Variants of a minibinder against lipoprotein syc1174_c

The target was the uncharacterized lipoprotein syc1174_c from Synechococcus sp.

Target sequence: CAVGGYAGDALPLARAIASVSDRLITHPNVMNGASLYWPLPNVAYVEGYALDRFAAGDWQLQPVHCNRIGLLLDAAIEPELRIRHQQVAEAAQATLGLSVTAAVITDAPLGVTLRQADSGSTWGTIDRPDSLLRAADQLLKAGCEAIAVIARFPDDPGAIALQDYRQGQGVDPLAGAEAVISHLIVREFQVPCAHAPALQPLPLDASISPRSAAEELGHTFLPCVLAGLSRAPRYRSATESIAESIRPESVDVVIAPETAIGGPGILHWAARGIPILAVAENRSTLDLRPVDLGVPVQHLQTHLEAVGWLAAYKAGLDPAALSPGDRRLSYLNHSVQQATSG

Starting binder sequence: EESLEELKKLAEEIAKKLAEELAKELGVKVEVRVFVRGDRIFILIYVTVDGKYKFYFIIKVARDPEKLAEEIKMFIEEMLKELKEELE

Predicted starting complex, target first:
């Protein structure tokens, strides 16, 4: 069972980690709800492609006070739904003090389709990725510094998998497609980008998981996206000289689910020799064998352990000192060790 | 088992081979890109038909190499069927 994609799943964790960190760099899916309800001034909201470029050492992150946000609306959005999203953006600007300086409707419907295989894989198409990129370009030429995308997604993309997700199981089938859209824009234009899909409301479900209900009630919808993008750091080439930038060399600890260990970003961090905390918490069984594919990680059972580890680390302790048991010296000269055991 | 990086490379090899065979059969241009996010593998396939772009994607969660290859093949075969119908 995967962790992620749920609103509120990340808010308590993000708050806990931020409280024991100088700075937390994290993905929009982790931060959406947190940025709306509990502002975390030491947290940087960074899209996944940009996180990969940062981990690789290609990009540095420039903190900002406020981004001018451009709203990118799929032409496929029905007029009533488009008005709702326009009103939300205007309300967020008025009540949260955000800057949403331009909006563009794509010149063609994007044509997002989604299908769910029995295995849990998602398949899909975007008929007009060119229209998406042209709309983004218009917003950037108008002076926008971050892009919020509202694409019209199918209302029922693979009902069985969505039902499992609503019950707290599996992976959000929409989150993957959202990541594809933001990937296309960030790769092309190197600006902060996040997505809040346009859908009709789902039917009432009395048995819905509370975390899934938070997403359906709008905790991860457009206002959260706008709040996160407003302070998202700018993506700059690592070769630029920028005062007070966040560089990969300043990262002290990486925290990731065990299921994500071995991905390219994690491998870059491992090559830098920094501690990687692999958290197992969402596994359904405790009789799992570690998958050690050559990545040296600290395996932890719970996120509470990761918070404690980080707190000890920040205090200048070796976090291993908090584990039960005594640690014994290892002598480098073999004959001394034999004598002491003899 | 296989690391996500090894599975990413496997997915890339399979998707490129099959997409190139598709491109030759239909006379279209194809580009494949693969990336990993979290525990998922994203396979992006760009198809250019008569100067227009169409974009396909697969988001795969399984860590089983046999299931990965099987599902990529199934999707590309379905993509082939869809594209043949559009070209006729």
């Amino acid at each position: 069972c995967a962790v992620g994609g749920y609103a509120g799943d990340a808010l308590p964790l993000a708050r806990a980690i931020a409280s024991v960190s100088d700075r937390l760099i994290t993905h929009p899916n982790v931060m959406n709800g947190a940025s709306l309800y509990w502002p975390l001034p030491n947290v940087a909201y960074v899209e996944g492609y940009a996180l990969d470029r940062f981990a690789a050492g290609d990009w540095q992150l420039q903190p900002v006070h406020c981004n001018r946000i451009g709203l990118l609306l799929d032409a496929a959005i029905e007029p009533e739904l488009r008005i709702r999203h326009q009103q939300v953006a205007e309300a967020a600007q008025a009540t949260l003090g955000l800057s949403v300086t331009a909006a563009v409707i794509t010149d063609a419907p994007l044509g997002v389709t989604l299908r769910q295989a029995d295995s849990g894989s998602t398949w899909g198409t975007i008929d007009r990725p060119d229209s998406l990129l042209r709309a983004a370009d218009q917003l950037l030429k108008a002076g926008c510094e971050a892009i919020a995308v509202i694409a019209r997604f199918p209302d029922d993309p693979g009902a069985i998998a969505l039902q499992d997700y609503r019950q707290g199981q599996g992976v959000d089938p929409l989150a993957g497609a959202e990541a594809v859209i933001s990937h296309l824009i960030v790769r092309e234009f190197q600006v902060p980008c996040a997505h809040a899909p346009a859908l009709q409301p789902l039917p009432l479900d009395a048995s819905i998981s509370p975390r899934s209900a938070a997403e359906e009630l709008g905790h991860t919808f457009l206002p959260c996206v706008l709040a996160g993008l407003s302070r998202a750091p700018r993506y700059r080439s690592a070769t630029e000289s920028i005062a007070e930038s966040i560089r990969p060399e300043s990262v002290d600890v990486v925290i990731a689910p065990e299921t994500a260990i071995g991905g390219p970003g994690i491998l870059h961090w491992a090559a830098r020799g920094i501690p990687i905390l692999a958290v197992a918490e969402n596994r359904s069984t405790l009789d799992l064998r570690p998958v050690d594919l050559g990545v040296p990680v600290q395996h932890l059972q719970t996120h509470l352990e990761a918070v404690g580890w980080l707190a000890a680390y920040k205090a200048g302790l070796d976090p291993a000192a908090l584990s039960p048991g005594d640690r014994r010296l290892s002598y480098l000269n073999h004959s001394v060790q034999q004598a002491t055991s003899g | 088992e296989e690391s996500l990086e090894e599975l990413k490379k496997l997915a890339e090899e399979i998707a490129k081979k099959l997409a190139e065979e598709l491109a030759k059969e239909l006379g279209v241009k194809v580009e494949v890109r693969v990336f990993v996010r979290g525990d998922r593998i994203f396979i992006l396939i760009y198809v250019t038909v008569d100067g227009k772009y169409k974009f396909y994607f697969i988001i795969k969660v399984a860590r089983d190499p046999e299931k990965l290859a099987e599902e990529i093949k199934m999707f590309i075969e379905e993509m082939l069927k869809e594209l043949k119908e559009e070209l006729e």

All structures and outcomes described here were predicted by computation, and none was checked by experiment.

1. Mutating phenylalanine 75 to tyrosine, in the binder's second helix, made no appreciable difference to the prediction. Both rings rested against target Trp123, and tyrosine also reached target Ser121, apparently without benefit. The starting sequence remained the working design.

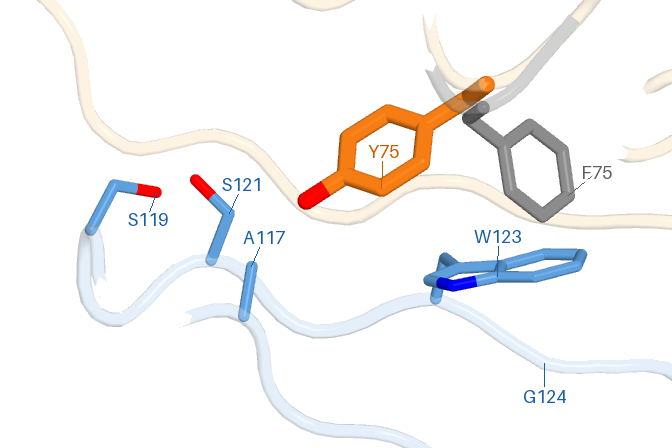
Phenylalanine 75 (gray) to tyrosine (orange), with target residues in blue, including Ser121 and Trp123. The close-ups each come from a single predicted structure, whose polar contacts are dashed; the description keeps to bonds found in a majority of the models.

2. Changing arginine 63 to aspartate, in a binder loop, gave a predicted gain and was carried forward. Arginine had hydrogen-bonded to the backbone of target Thr259, whereas the shorter, acidic side chain lay against target Leu286. This exchange of contacts did not readily explain the gain.

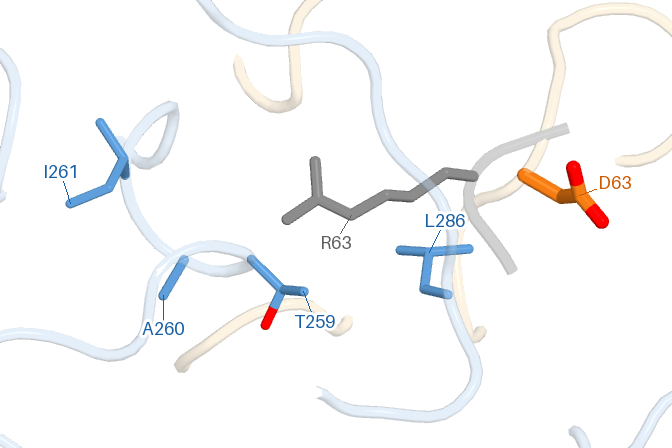
Arginine 63 to aspartate, with target Thr259 and Leu286.

3. The variant with phenylalanine 57 changed to methionine, in the third strand, scored far below the working design and was dropped. Phenylalanine had contacted target Leu114, Gly124, Thr125, Ile126, Ala177 and Val180, while its backbone paired with Gly124. With methionine, the binder could not be placed reliably, suggesting that a flexible side chain could not replace the ring as an anchor.

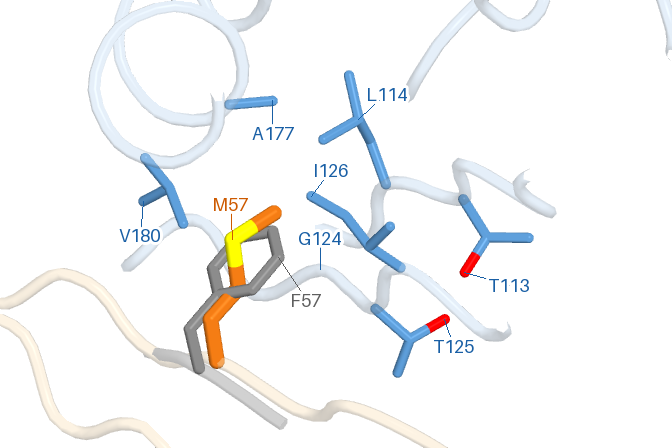
Phenylalanine 57 to methionine, with target Leu114, Gly124, Ala177 and Val180.

4. A large predicted loss followed the mutation of phenylalanine 55 to lysine, on the same strand. Lysine still touched target Pro129 and Leu184, but lost the packing against Ile126 and Val180 and the backbone hydrogen bond to Ile126, and the binder shifted. A charge was probably poorly tolerated in this nonpolar patch. Phenylalanine was retained.

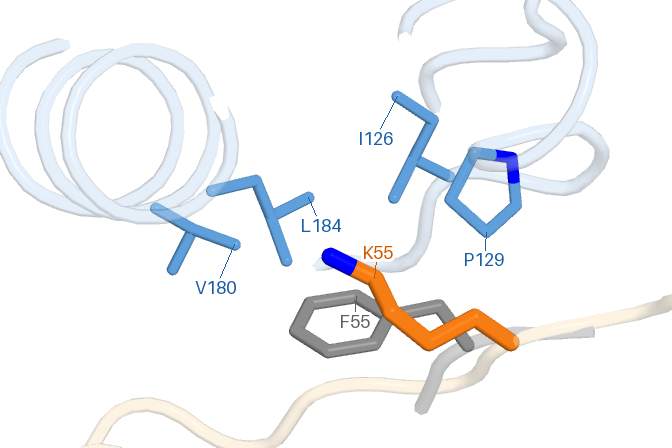
Phenylalanine 55 to lysine, with target Ile126, Pro129, Val180 and Leu184.

5. Mutating lysine 60 to isoleucine, at the end of the third strand, improved the modelled interface, and the change was kept. Lysine had only grazed target Ser119 and Ser121, and isoleucine merely brushed Ser121, so direct contacts explained little. The preference of β-branched side chains for strands may have contributed. Elsewhere, binder Glu2 gained a backbone hydrogen bond with target Arg289.

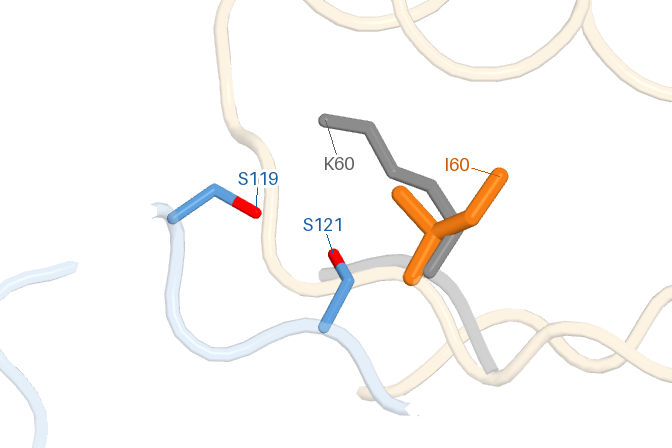
Lysine 60 to isoleucine, with target Ser119 and Ser121.

6. Two third-strand mutations, tyrosine 53 to methionine and phenylalanine 57 to tryptophan, were together predicted to destabilize the complex, and neither was kept. Methionine stayed against target Pro129 but exchanged Asp130 for Leu133 and Leu184. Tryptophan preserved the backbone bond to target Gly124 and touched Ile126, but lost Leu114. The larger ring may have fitted less well, although the loss could not be assigned to either mutation alone.

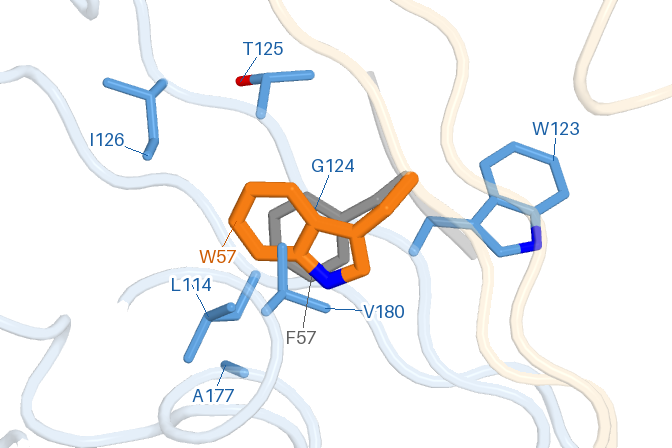
Phenylalanine 57 to tryptophan, with target Leu114, Gly124, Ile126 and Val180.

7. Changing arginine 37 to tyrosine in the first strand and tyrosine 46 to methionine in the second left the prediction about level. Binder Tyr37 gave up arginine's salt bridge to target Asp52, but hydrogen-bonded to target Glu47 and the backbone of Tyr49. Binder Met46 lost the contact with target Leu184 and found no stable replacement. Gains and losses may have cancelled, and the working design was unchanged.

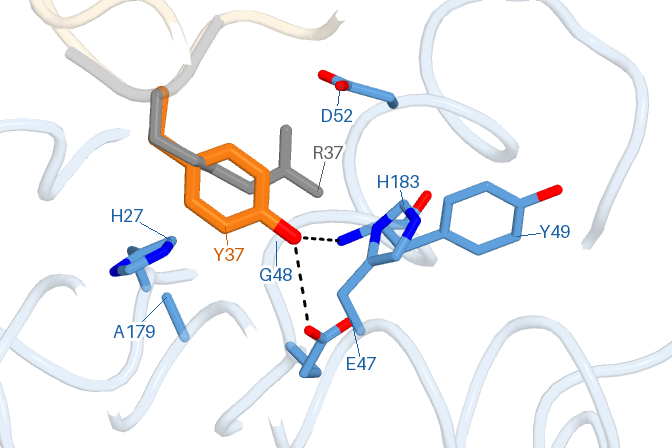
Arginine 37 to tyrosine, with target Glu47, Gly48, Tyr49 and Asp52.

8. The variant combining tyrosine 53 to lysine with phenylalanine 75 to tryptophan scored on a par with the working design and was not adopted. Tyrosine had rested on target Pro129 and Asp130, whereas lysine only skimmed Asp127 and Pro129. The neighbouring binder Lys54 also lost its salt bridge to target Asp127. Tryptophan met target Trp123 as phenylalanine had, its extra bulk reaching no new partner.

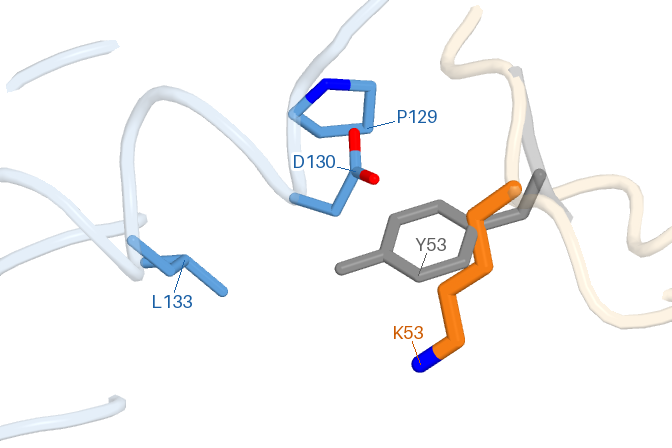
Tyrosine 53 to lysine, with target Pro129, Asp130 and Leu133.

9. With arginine 33 changed to glutamate and tyrosine 53 to arginine, the design was predicted to bind better, and both mutations were carried forward. In the first strand, binder Arg33 had placed a positive charge beside target Arg187. Glutamate formed a salt bridge there instead and hydrogen-bonded to target His183. Binder Arg53 gave up target Pro129 but added a salt bridge to Asp130. Better charge pairing probably underlay the gain, though the two contributions were not separated.

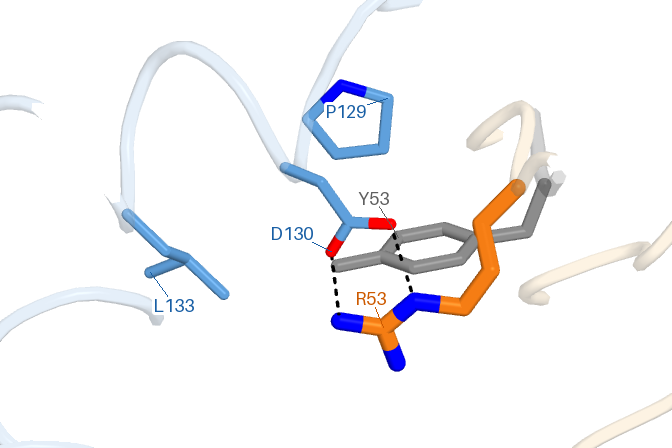
Tyrosine 53 to arginine, with target Pro129, Asp130 and Leu133.

10. Mutating isoleucine 58 to methionine, in the third strand, had little predicted effect. Each side chain lay against target Trp123, suggesting that this contact accepted either a branched or a linear nonpolar group. Isoleucine stayed in the working design.

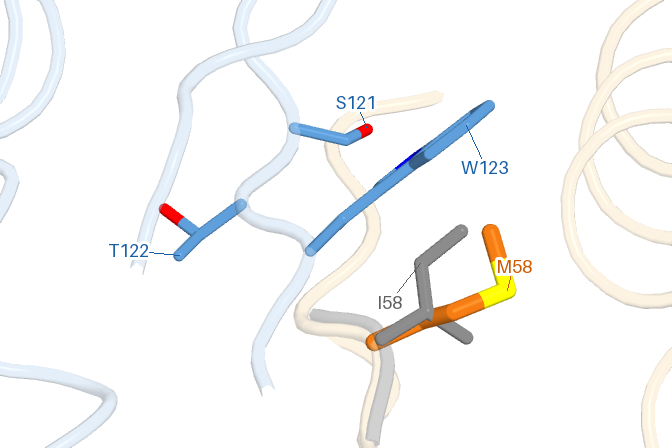
Isoleucine 58 to methionine, with target Ser121, Thr122 and Trp123.

11. Changing phenylalanine 55 to valine brought neither a predicted gain nor a loss, and was not kept. Of the ring's packing against target Ile126, Pro129, Val180 and Leu184, only Pro129 remained. Unlike lysine, however, valine preserved the backbone hydrogen bond to Ile126. Nonpolar character and strand pairing therefore seemed to matter more here than an aromatic ring.

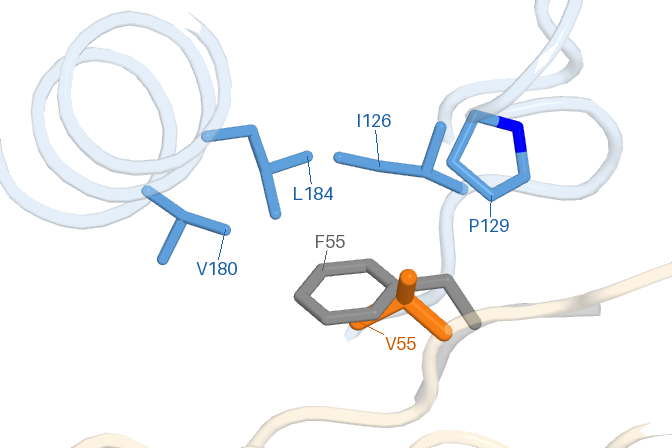
Phenylalanine 55 to valine, with target Ile126, Pro129, Val180 and Leu184.

12. The mutation of phenylalanine 55 to leucine gave a slight predicted gain and entered the working design. Leucine held the backbone bond to target Ile126 and packed against Ile126, Pro129 and Leu184, losing only Val180. It covered more of the patch than valine and may have fitted more easily than phenylalanine, although the contacts did not establish why it edged ahead.

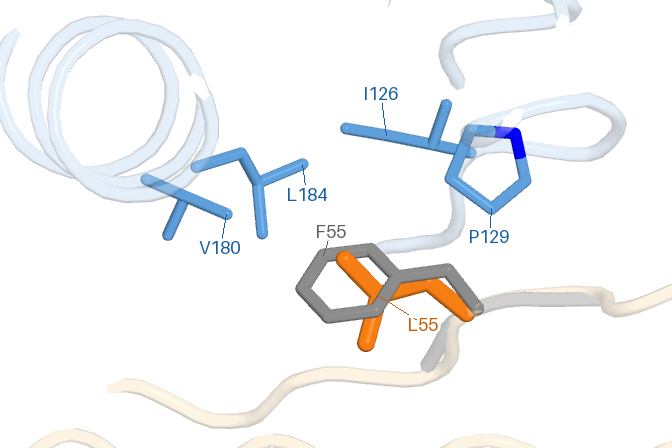
Phenylalanine 55 to leucine, with target Ile126, Pro129, Val180 and Leu184.

13. Shortening glutamate 78 to aspartate, in the second helix, left the variant level with the working design. Aspartate maintained the contact with target Trp123 and added a salt bridge to Arg115, perhaps too exposed to water to contribute much. Glutamate was retained.

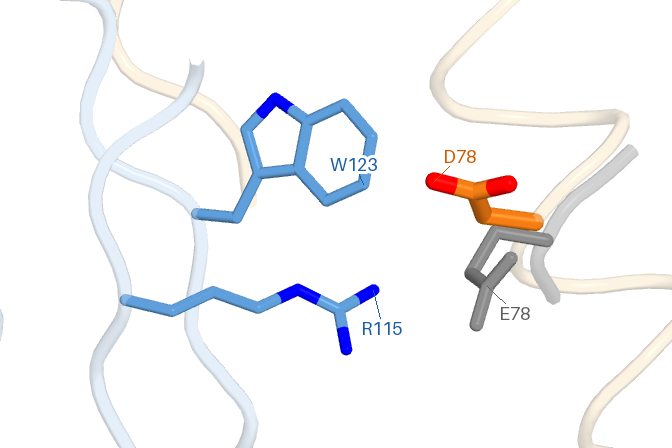
Glutamate 78 to aspartate, with target Arg115 and Trp123.

14. With phenylalanine 75 mutated to valine, the design was predicted to bind about as well as before, and the change was not adopted. Valine still reached target Trp123. Taken with the tyrosine and tryptophan variants, this suggested that side-chain size mattered little at this position.

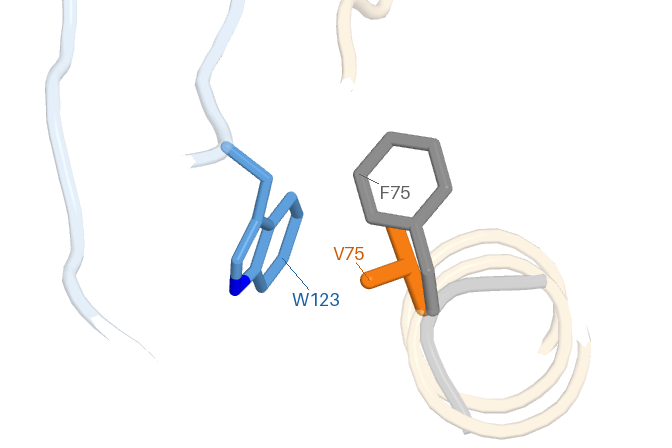
Phenylalanine 75 to valine, with target Trp123.

The best design overall was variant 12, which scored far above the start. It carried arginine 33 to glutamate, tyrosine 53 to arginine, phenylalanine 55 to leucine, lysine 60 to isoleucine and arginine 63 to aspartate, and its interface was modelled with confidence.

Final binder sequence: EESLEELKKLAEEIAKKLAEELAKELGVKVEVEVFVRGDRIFILIYVTVDGKRKLYFIIIVADDPEKLAEEIKMFIEEMLKELKEELE

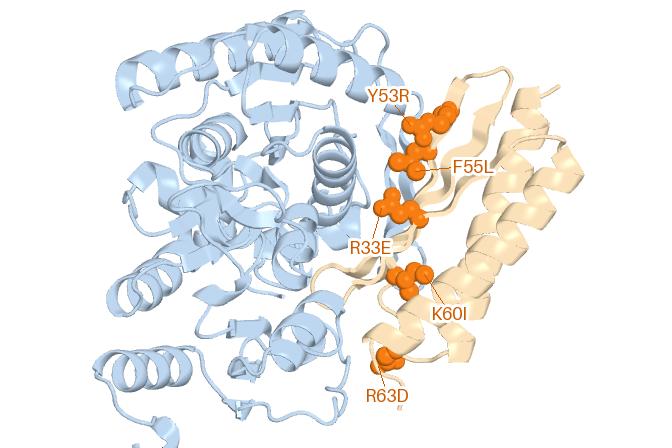
The final complex, with the target in pale blue, the binder in pale orange and the mutated side chains as orange spheres.

For this target, the predictions favored a binder strand whose residues 55, 57 and 59 paired with the backbone of target Ile126, Gly124 and Thr122. Alongside it, nonpolar binder Phe42 and Leu44 covered the target helix around Val180, though neither was varied. Phenylalanine was preferred at binder position 57 and a nonpolar residue at 55, with leucine narrowly ahead. Around this core, the predictions favored complementary charges, introduced together as binder Glu33 facing target Arg187 and binder Arg53 facing target Asp130. They also favored isoleucine at 60 and aspartate at 63, for less evident reasons, while binder positions 58, 75 and 78, around target Trp123, tolerated the substitutions tried. They weighed most heavily against methionine at 57 and lysine at 55, and also against combining methionine at 53 with tryptophan at 57.